Redesigning a minibinder against a Bartonella DUF7716 protein

The target is a DUF7716 domain-containing protein from an unclassified Bartonella.

Target sequence: MIQKRIKLHLSEIIEYFIERGVSDDDVFDIGQTMNLYSANTDDPLKPDTICYIDDETYFDEEADDDVEHYPDFAVKNQLELLYYGQLFLDILSSVFMQLKNPTIQNCVDALNYYDEHDDYLDFEDEN

Starting binder: NESKREIRAEMLLMLLERRIAYYQKDPSRYTRHYIEYIEKLMRKFAEAQGGDDEIVDEFMEILR

The predicted pose of the binder on its target:
């Protein structure tokens, strides 16, 4: 199980899912209740990019200002939303369905591609 | 490549079915960002099938 609010390299999170796949339990847990956050969301992702997993964001209905609120830990540590957990898992799933032996770099490429193109990366033949 | 198009369509359908099923179980947990994401998935799936957006529009009405 991946731990919230600890410093993780992106590669550690990806490797966890490469070894186990993305299960229905992961979708209900991480995908519906958590997001990935980082102090630097402007640069392209790398395997050693530092990430944190934390609770989902929310909107304050009383504020009526359409502002997305981050969890306390993310605010305290000046983190920004890197990926909604749902999207992160869907991008990994897209890689795992296309490649028999997905690598960490394959997943990083897919994440960066989605950020730039708003679409899943299609891997060319042979894995 | 025809096999790559088939793989993409199957992938999109799997992702879509998963998200719709879970949305229908508990709509209150889904923000507008997630609804927009579901719509994007539906349109990508329709495109991969060579299909018409009409089915997507009808389905989005049901979700709302």
């Amino acid at each position: 199980m991946i731990q919230k609010r600890i410093k993780l390299h992106l590669s550690e999170i990806i490797e966890y899912f490469i070894e186990r796949g993305v299960s229905d339990d992961d979708v209900f847990d991480i995908g519906q209740t958590m997001n990935l956050y980082s102090a630097n969301t402007d640069d392209p992702l790398k395997p050693d990019t530092i990430c944190y997993i934390d609770d989902e964001t929310y909107f304050d209905e009383e504020a009526d200002d359409d502002v997305e609120h981050y969890p306390d830990f993310a605010v305290k540590n000046q983190l920004e939303l890197l990926y909604y957990g749902q999207l992160f898992l869907d991008i990994l799933s897209s890689v795992f369905m296309q490649l028999k032996n997905p690598t960490i770099q394959n997943c990083v490429d897919a994440l960066n591609y989605y950020d730039e193109h708003d679409d899943y990366l299609d891997f060319e033949d042979e894995n | 490549n025809e096999s790559k198009r088939e793989i993409r369509a199957e992938m999109l359908l799997m992702l879509l079915e998963r998200r719709i099923a879970y949305y229908q179980k508990d709509p209150s947990r889904y923000t507008r960002h997630y609804i927009e994401y579901i719509e994007k998935l539906m349109r990508k799936f329709a495109e991969a099938q060579g299909g018409d957006d009409e089915i997507v529009d009808e389905f989005m009405e049901i979700l709302r």

Every structure and binding outcome here comes from computation rather than measurement.

Problem: The starting binder is our first template. In its first helix, Glu10 grazes target Met97, Leu15 rests on target Asp90 and Tyr120, and Arg18 meets target Val27. Loop residue Arg29 bonds to the target's Gln32 backbone and Glu56. Are Glu10Gln, Leu15Glu, Arg18Lys and Arg29His together predicted to strengthen or weaken binding?

Solution: They are predicted to weaken it greatly, so the template stays. No reliable binding pose emerges. One possible cause is repulsion between the new Glu15 and target Asp90.

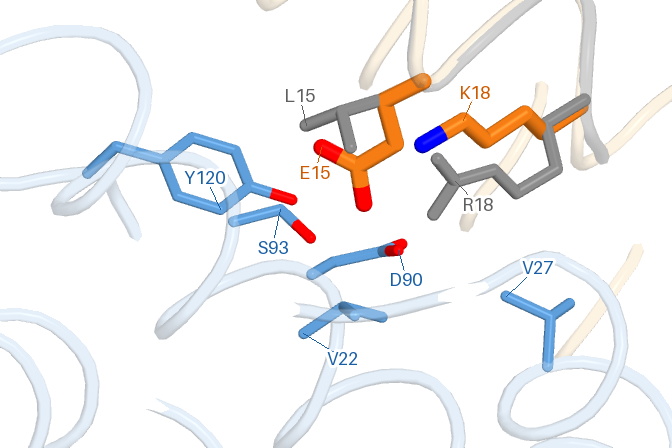
Arg18Lys and Leu15Glu are overlaid on the template's pose near target Val27, Asp90 and Tyr120, with old side chains gray, new ones orange and target residues blue. Here and below, any dashes link polar atoms that lie close in one sampled model; the description keeps to bonds found in a majority of the models.

Problem: Binder Arg19, a turn beyond Leu15, contacts target Gln86 and forms a salt bridge with target Asp90. Do Leu15Asn and Arg19Trp make a weaker predicted binder?

Solution: No, a stronger one is predicted, and it becomes the template. Asn15 stays against target Asp90, while Trp19 hydrogen-bonds to that aspartate and covers target Val27, Gly31 and Gln86. Broader packing may outweigh the lost charge pair.

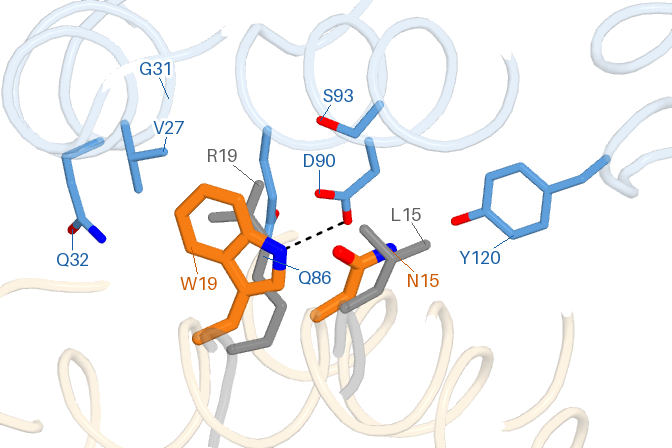
Arg19Trp and Leu15Asn are shown with target Val27, Gln86 and Asp90.

Problem: Binder Ile7 brushes target Met97 and Gln98, and His33, in the binder's second helix, lies against target Tyr84. Would you classify Ile7Met with His33Arg as affinity-enhancing, affinity-reducing or neutral in prediction?

Solution: The prediction is affinity-reducing, and the template stands. Met7 reaches target Gln98 and Arg33 adds a salt bridge to target Glu68, but binder Lys4 and Arg18 lose contacts, which may cost more.

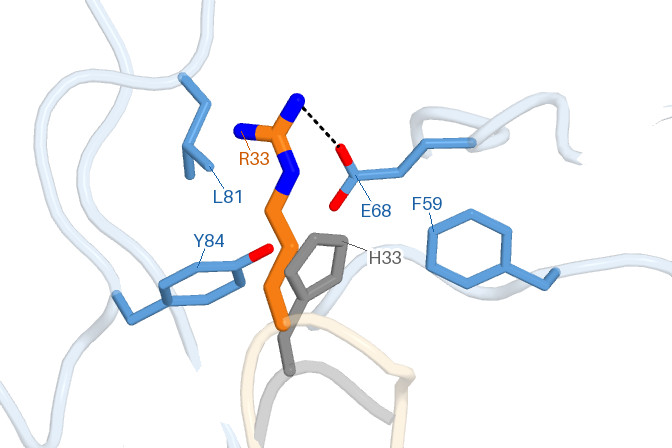
His33Arg is shown with target Glu68 and Tyr84.

Problem: Binder Met11 sits on target Ser94, Met97 and Tyr120, Met14 on target Met97, and Trp19 across target Val27 and Asp90. Binder Arg32 meets target Phe59 and Asp66. Are Met11Ile, Met14Tyr, Trp19His and Arg32Lys predicted to strengthen or weaken binding?

Solution: They are predicted to strengthen it, and all four are kept. Ile11 adds target Gln98, Tyr14 adds target Ser93, and Lys32 keeps the same partners. His19 touches target Phe28 and hydrogen-bonds to target Gln32 and Asp90. Binder Asn15 gains hydrogen bonds too, suggesting a better-seated helix, though no single mutation can take the credit.

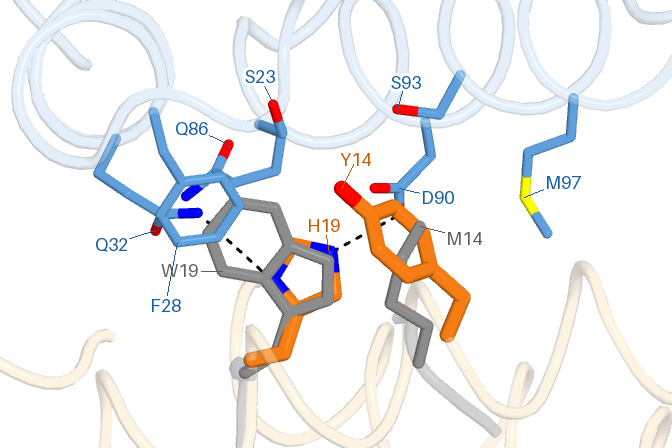
Trp19His and Met14Tyr are shown with target Phe28, Asp90, Ser93 and Met97.

Problem: Binder Ile11 touches target Ser94, Met97, Gln98 and Tyr120. Binder Arg18 now leans on target Phe28 and hydrogen-bonds to the target's Ser93 and Val22 backbone. Do Ile11Val and Arg18Leu make a weaker predicted binder?

Solution: Yes, predicted binding is much weaker, and neither is kept. Val11 loses target Gln98, and Leu18 retains only target Phe28. A leucine side chain cannot hydrogen-bond, which probably compounds the reduced packing.

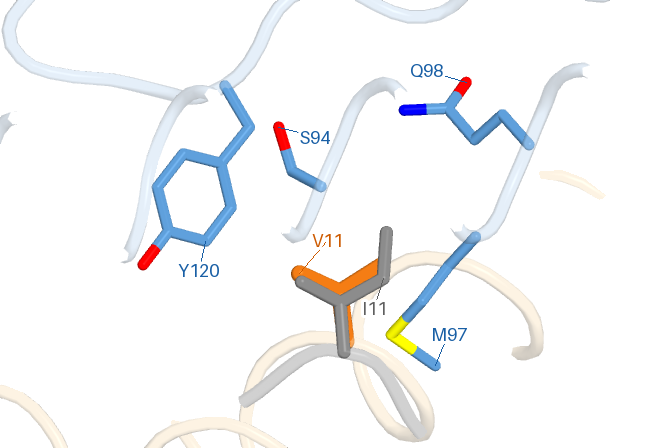
Ile11Val is shown with target Ser94, Met97, Gln98 and Tyr120.

Problem: Binder His33 still lies against target Tyr84. Is His33Arg alone expected to be affinity-enhancing, affinity-reducing or neutral?

Solution: It is computed to be affinity-enhancing and joins the template. Arg33 also rests on target Tyr84, so the contacts do not explain the gain. Its earlier setback came with another mutation and a different template.

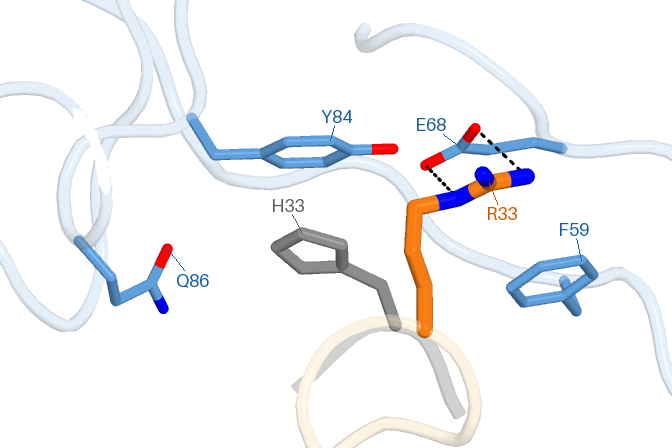
His33Arg is shown with target Tyr84 and Gln86.

Problem: Binder Ile7 touches target Gln98, and Arg8 bonds to the target's Asp119, Asp122 and Tyr120 backbone. Met42 and Gln49, in the binder's second helix, make no lasting target contact. Are Ile7Met, Arg8Lys, Met42Ile and Gln49Val predicted to strengthen or weaken binding?

Solution: Predicted binding strengthens, and all four carry forward. Met7 keeps target Gln98, Lys8 retains only the bridge to target Asp119, and the other two stay off the interface. The contacts offer no clear reason for the improvement.

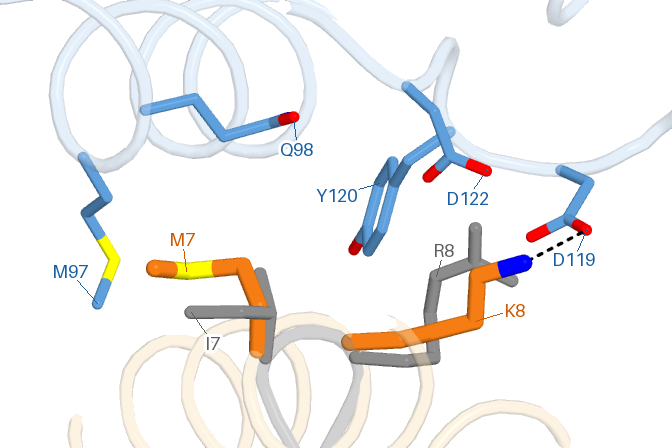
Arg8Lys and Ile7Met are shown with target Gln98, Asp119 and Asp122.

Problem: In the binder's first helix, Lys4 has no regular target partner, while Tyr22 lies on target Phe28 and Gln32. Do Lys4Phe and Tyr22Thr make a weaker predicted binder?

Solution: No, predicted binding is about the same, and the template stays. Phe4 reaches target Tyr120 and Asp122, while the short Thr22 nearly loses both partners. The gain and loss may cancel.

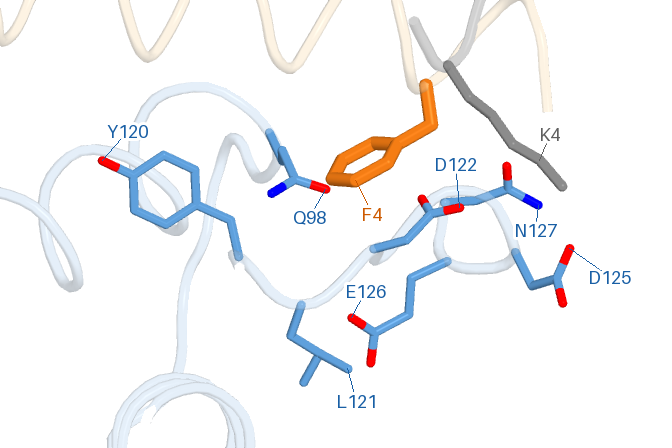
Lys4Phe is shown with target Tyr120 and Asp122.

Problem: Binder Lys4 remains unengaged, whereas Lys44, in the second helix, holds target Asp118 by a salt bridge and a backbone hydrogen bond. How would you classify the predicted effect of Lys4Tyr with Lys44Leu?

Solution: The pair is predicted to be strongly affinity-reducing and is dropped. Tyr4 hydrogen-bonds to target Asp119 and touches target Asp122, but Leu44 leaves the interface. Losing the lysine's charged anchor is the likelier cause.

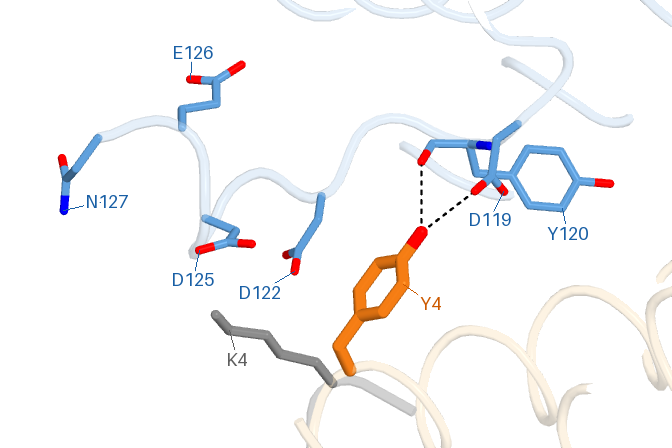
Lys4Tyr is shown with target Asp119 and Asp122.

Problem: This step changes the binder's free Lys4 and its Tyr14, which covers target Ser93 and Met97. Are Lys4Arg and Tyr14Phe predicted to strengthen or weaken binding?

Solution: Neither; predicted binding stays about level, and the template is unchanged. Phe14 keeps both partners, hinting that the ring matters more than the hydroxyl. Arg4 forms salt bridges with target Asp122 and Glu124, perhaps offset by binder Arg29 losing target Glu56.

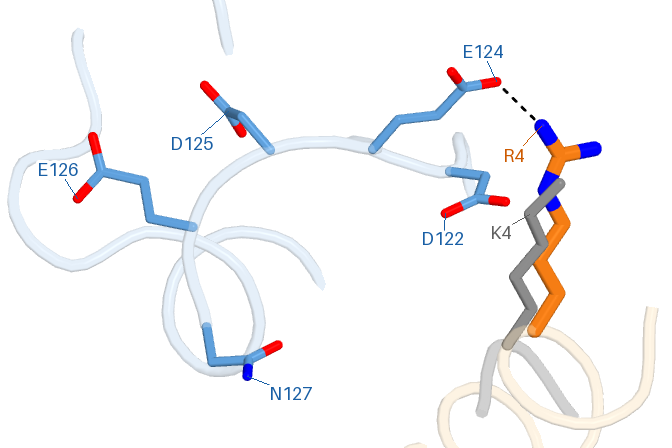
Lys4Arg is shown with target Asp122 and Glu124.

Problem: Binder Glu10 and Ile11 both touch target Met97, His19 hydrogen-bonds to target Asp90, and Arg33 rests on target Tyr84. Do Glu10Trp, Ile11Met, His19Thr and Arg33Ile make a weaker predicted binder?

Solution: Yes, a far weaker one is predicted, and the template stands. The variant cannot be placed reliably. Threonine may be too short to reach target Asp90 as arginine, tryptophan and histidine do, but any of the four mutations could contribute.

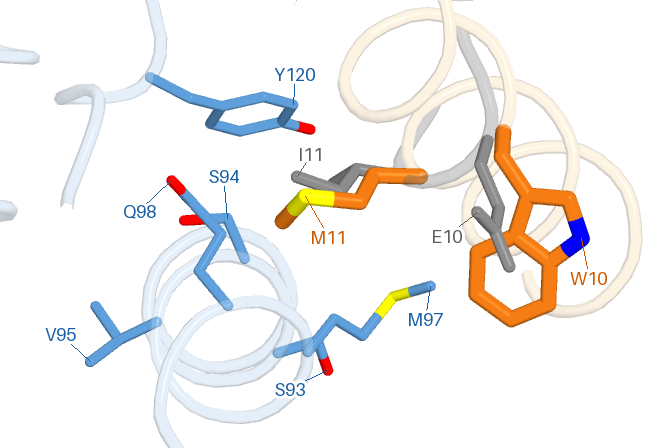
Ile11Met and Glu10Trp are overlaid on the template's pose near target Ser94, Met97 and Gln98.

Problem: Neither Tyr30, in the binder's loop, nor Asp57, in its third helix, touches the target consistently. Is Tyr30Val with Asp57Lys expected to be affinity-enhancing, affinity-reducing or neutral?

Solution: The prediction is affinity-enhancing, and both are kept. Neither new residue engages the target, so direct contacts give no explanation. Added positive charge may suit this acidic target, and binder Arg18 and Tyr37 gain some packing.

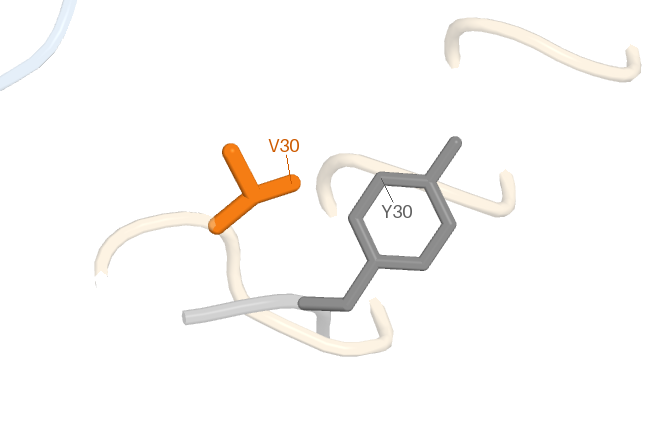
Tyr30Val is shown with no target residue close enough to draw.

Problem: Binder Lys8, Arg18 and Lys44 pair with target Asp119, Asp25 and Asp118, respectively. Binder Asn15 hydrogen-bonds to the target's Tyr120 and Asp90 backbone. Are Lys8Arg, Asn15Tyr, Arg18Glu and Lys44Arg predicted to strengthen or weaken binding?

Solution: They are predicted to weaken it sharply, and none is kept. Without a trustworthy pose, reasons are tentative: Glu18 may repel target Asp25, and Tyr15 may crowd a site that fits asparagine.

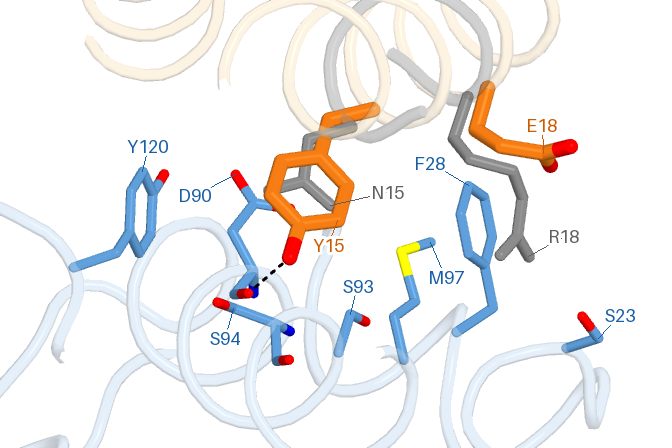
Asn15Tyr and Arg18Glu are shown with target Phe28, Asp90 and Tyr120.

Problem: Binder Arg18 and Lys44 still hold their aspartates, Thr31 in the loop skims target Glu56, and Arg33 contacts target Tyr84 and Gln86. Do Arg18Asn, Thr31Gly, Arg33Val and Lys44Gln make a weaker predicted binder?

Solution: Yes, predicted binding is weaker, so the template stays. Asn18 keeps only target Phe28, Gly31 has no partner, Val33 meets target Phe59 and Tyr84, and Gln44 hardly reaches the target. Removing positive charges probably costs more than new polar contacts elsewhere repay.

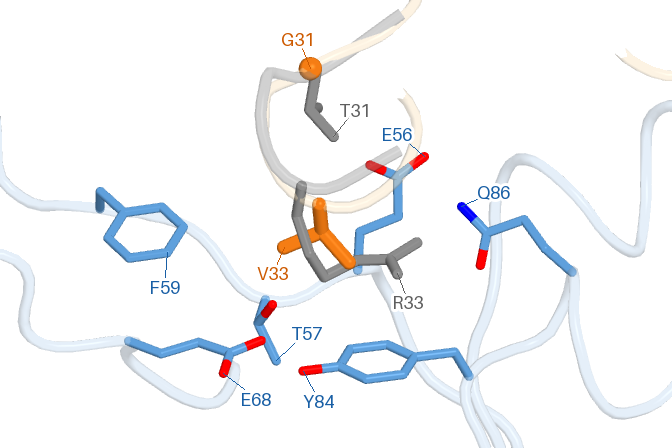
Arg33Val and Thr31Gly are shown with target Glu56, Phe59 and Tyr84.

Problem: Binder Thr31 only skims target Glu56, and Ala48, in the binder's second helix, is off the interface. How would you classify the predicted effect of Thr31Ser with Ala48Val?

Solution: The pair is computed to be affinity-enhancing and enters the template. Neither new side chain holds a target contact, leaving the gain unexplained.

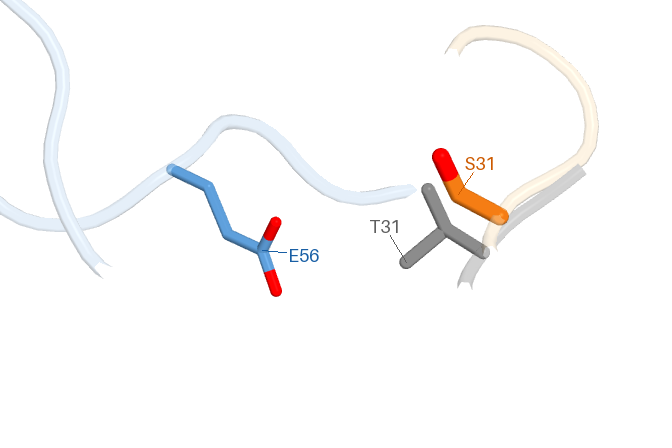
Thr31Ser is shown with target Glu56.

Problem: Binder Lys40 and Lys44, a helical turn apart, both form salt bridges with target Asp118. Are Lys40Phe and Lys44Gly predicted to strengthen or weaken binding?

Solution: They are predicted to weaken it and are dropped. Phe40 just brushes target Tyr114, and Gly44 has no partner. Releasing target Asp118 is the likely cost, and glycine may also loosen the helix.

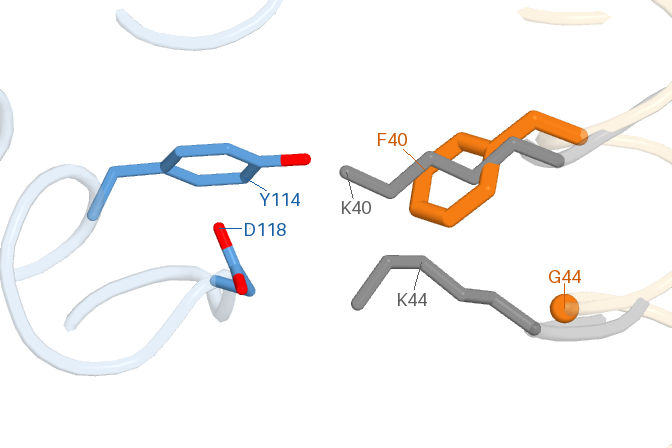
Lys44Gly and Lys40Phe are shown with target Tyr114 and Asp118.

The best design is the template that gains Thr31Ser and Ala48Val. It has a confidently modelled interface and far better predicted binding than the start. It also carries Ile7Met, Arg8Lys, Met11Ile, Met14Tyr, Leu15Asn, Arg19His, Tyr30Val, Arg32Lys, His33Arg, Met42Ile, Gln49Val and Asp57Lys.

Final binder: NESKREMKAEILLYNLERHIAYYQKDPSRVSKRYIEYIEKLIRKFAEVVGGDDEIVKEFMEILR

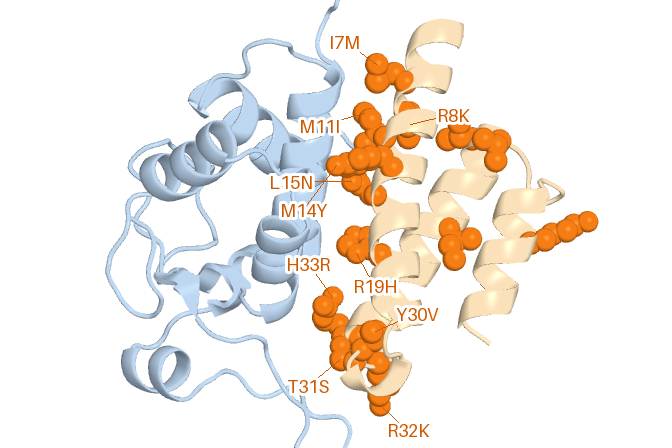
The final complex shows the target in pale blue and the binder in pale orange, with side chains that differ from the start as orange spheres.

The predictions favor a first helix that lays nonpolar and aromatic side chains, here Met7, Ile11, Leu12 and Tyr14, across target Met97, Gln98 and Tyr120. Around target Asp90 they favor hydrogen-bonding partners, supplied by binder Asn15, His19 and Tyr37, while the rings of binder Tyr22 and Tyr34 cover target Phe28, Gln32 and Gln86.

They also favor positive charges around this center: binder Lys8 for target Asp119, Arg18 for target Asp25 and the nearby backbone, Lys32 for target Asp66, Arg33 over target Tyr84, and Lys40 and Lys44 for target Asp118. Every step that replaces binder Arg18 or Lys44 fares worse, even when the charge is kept. The predictions argue for preserving both and for avoiding acidic or bulky residues at binder position 15, though each of these warnings rests on mutations made in groups.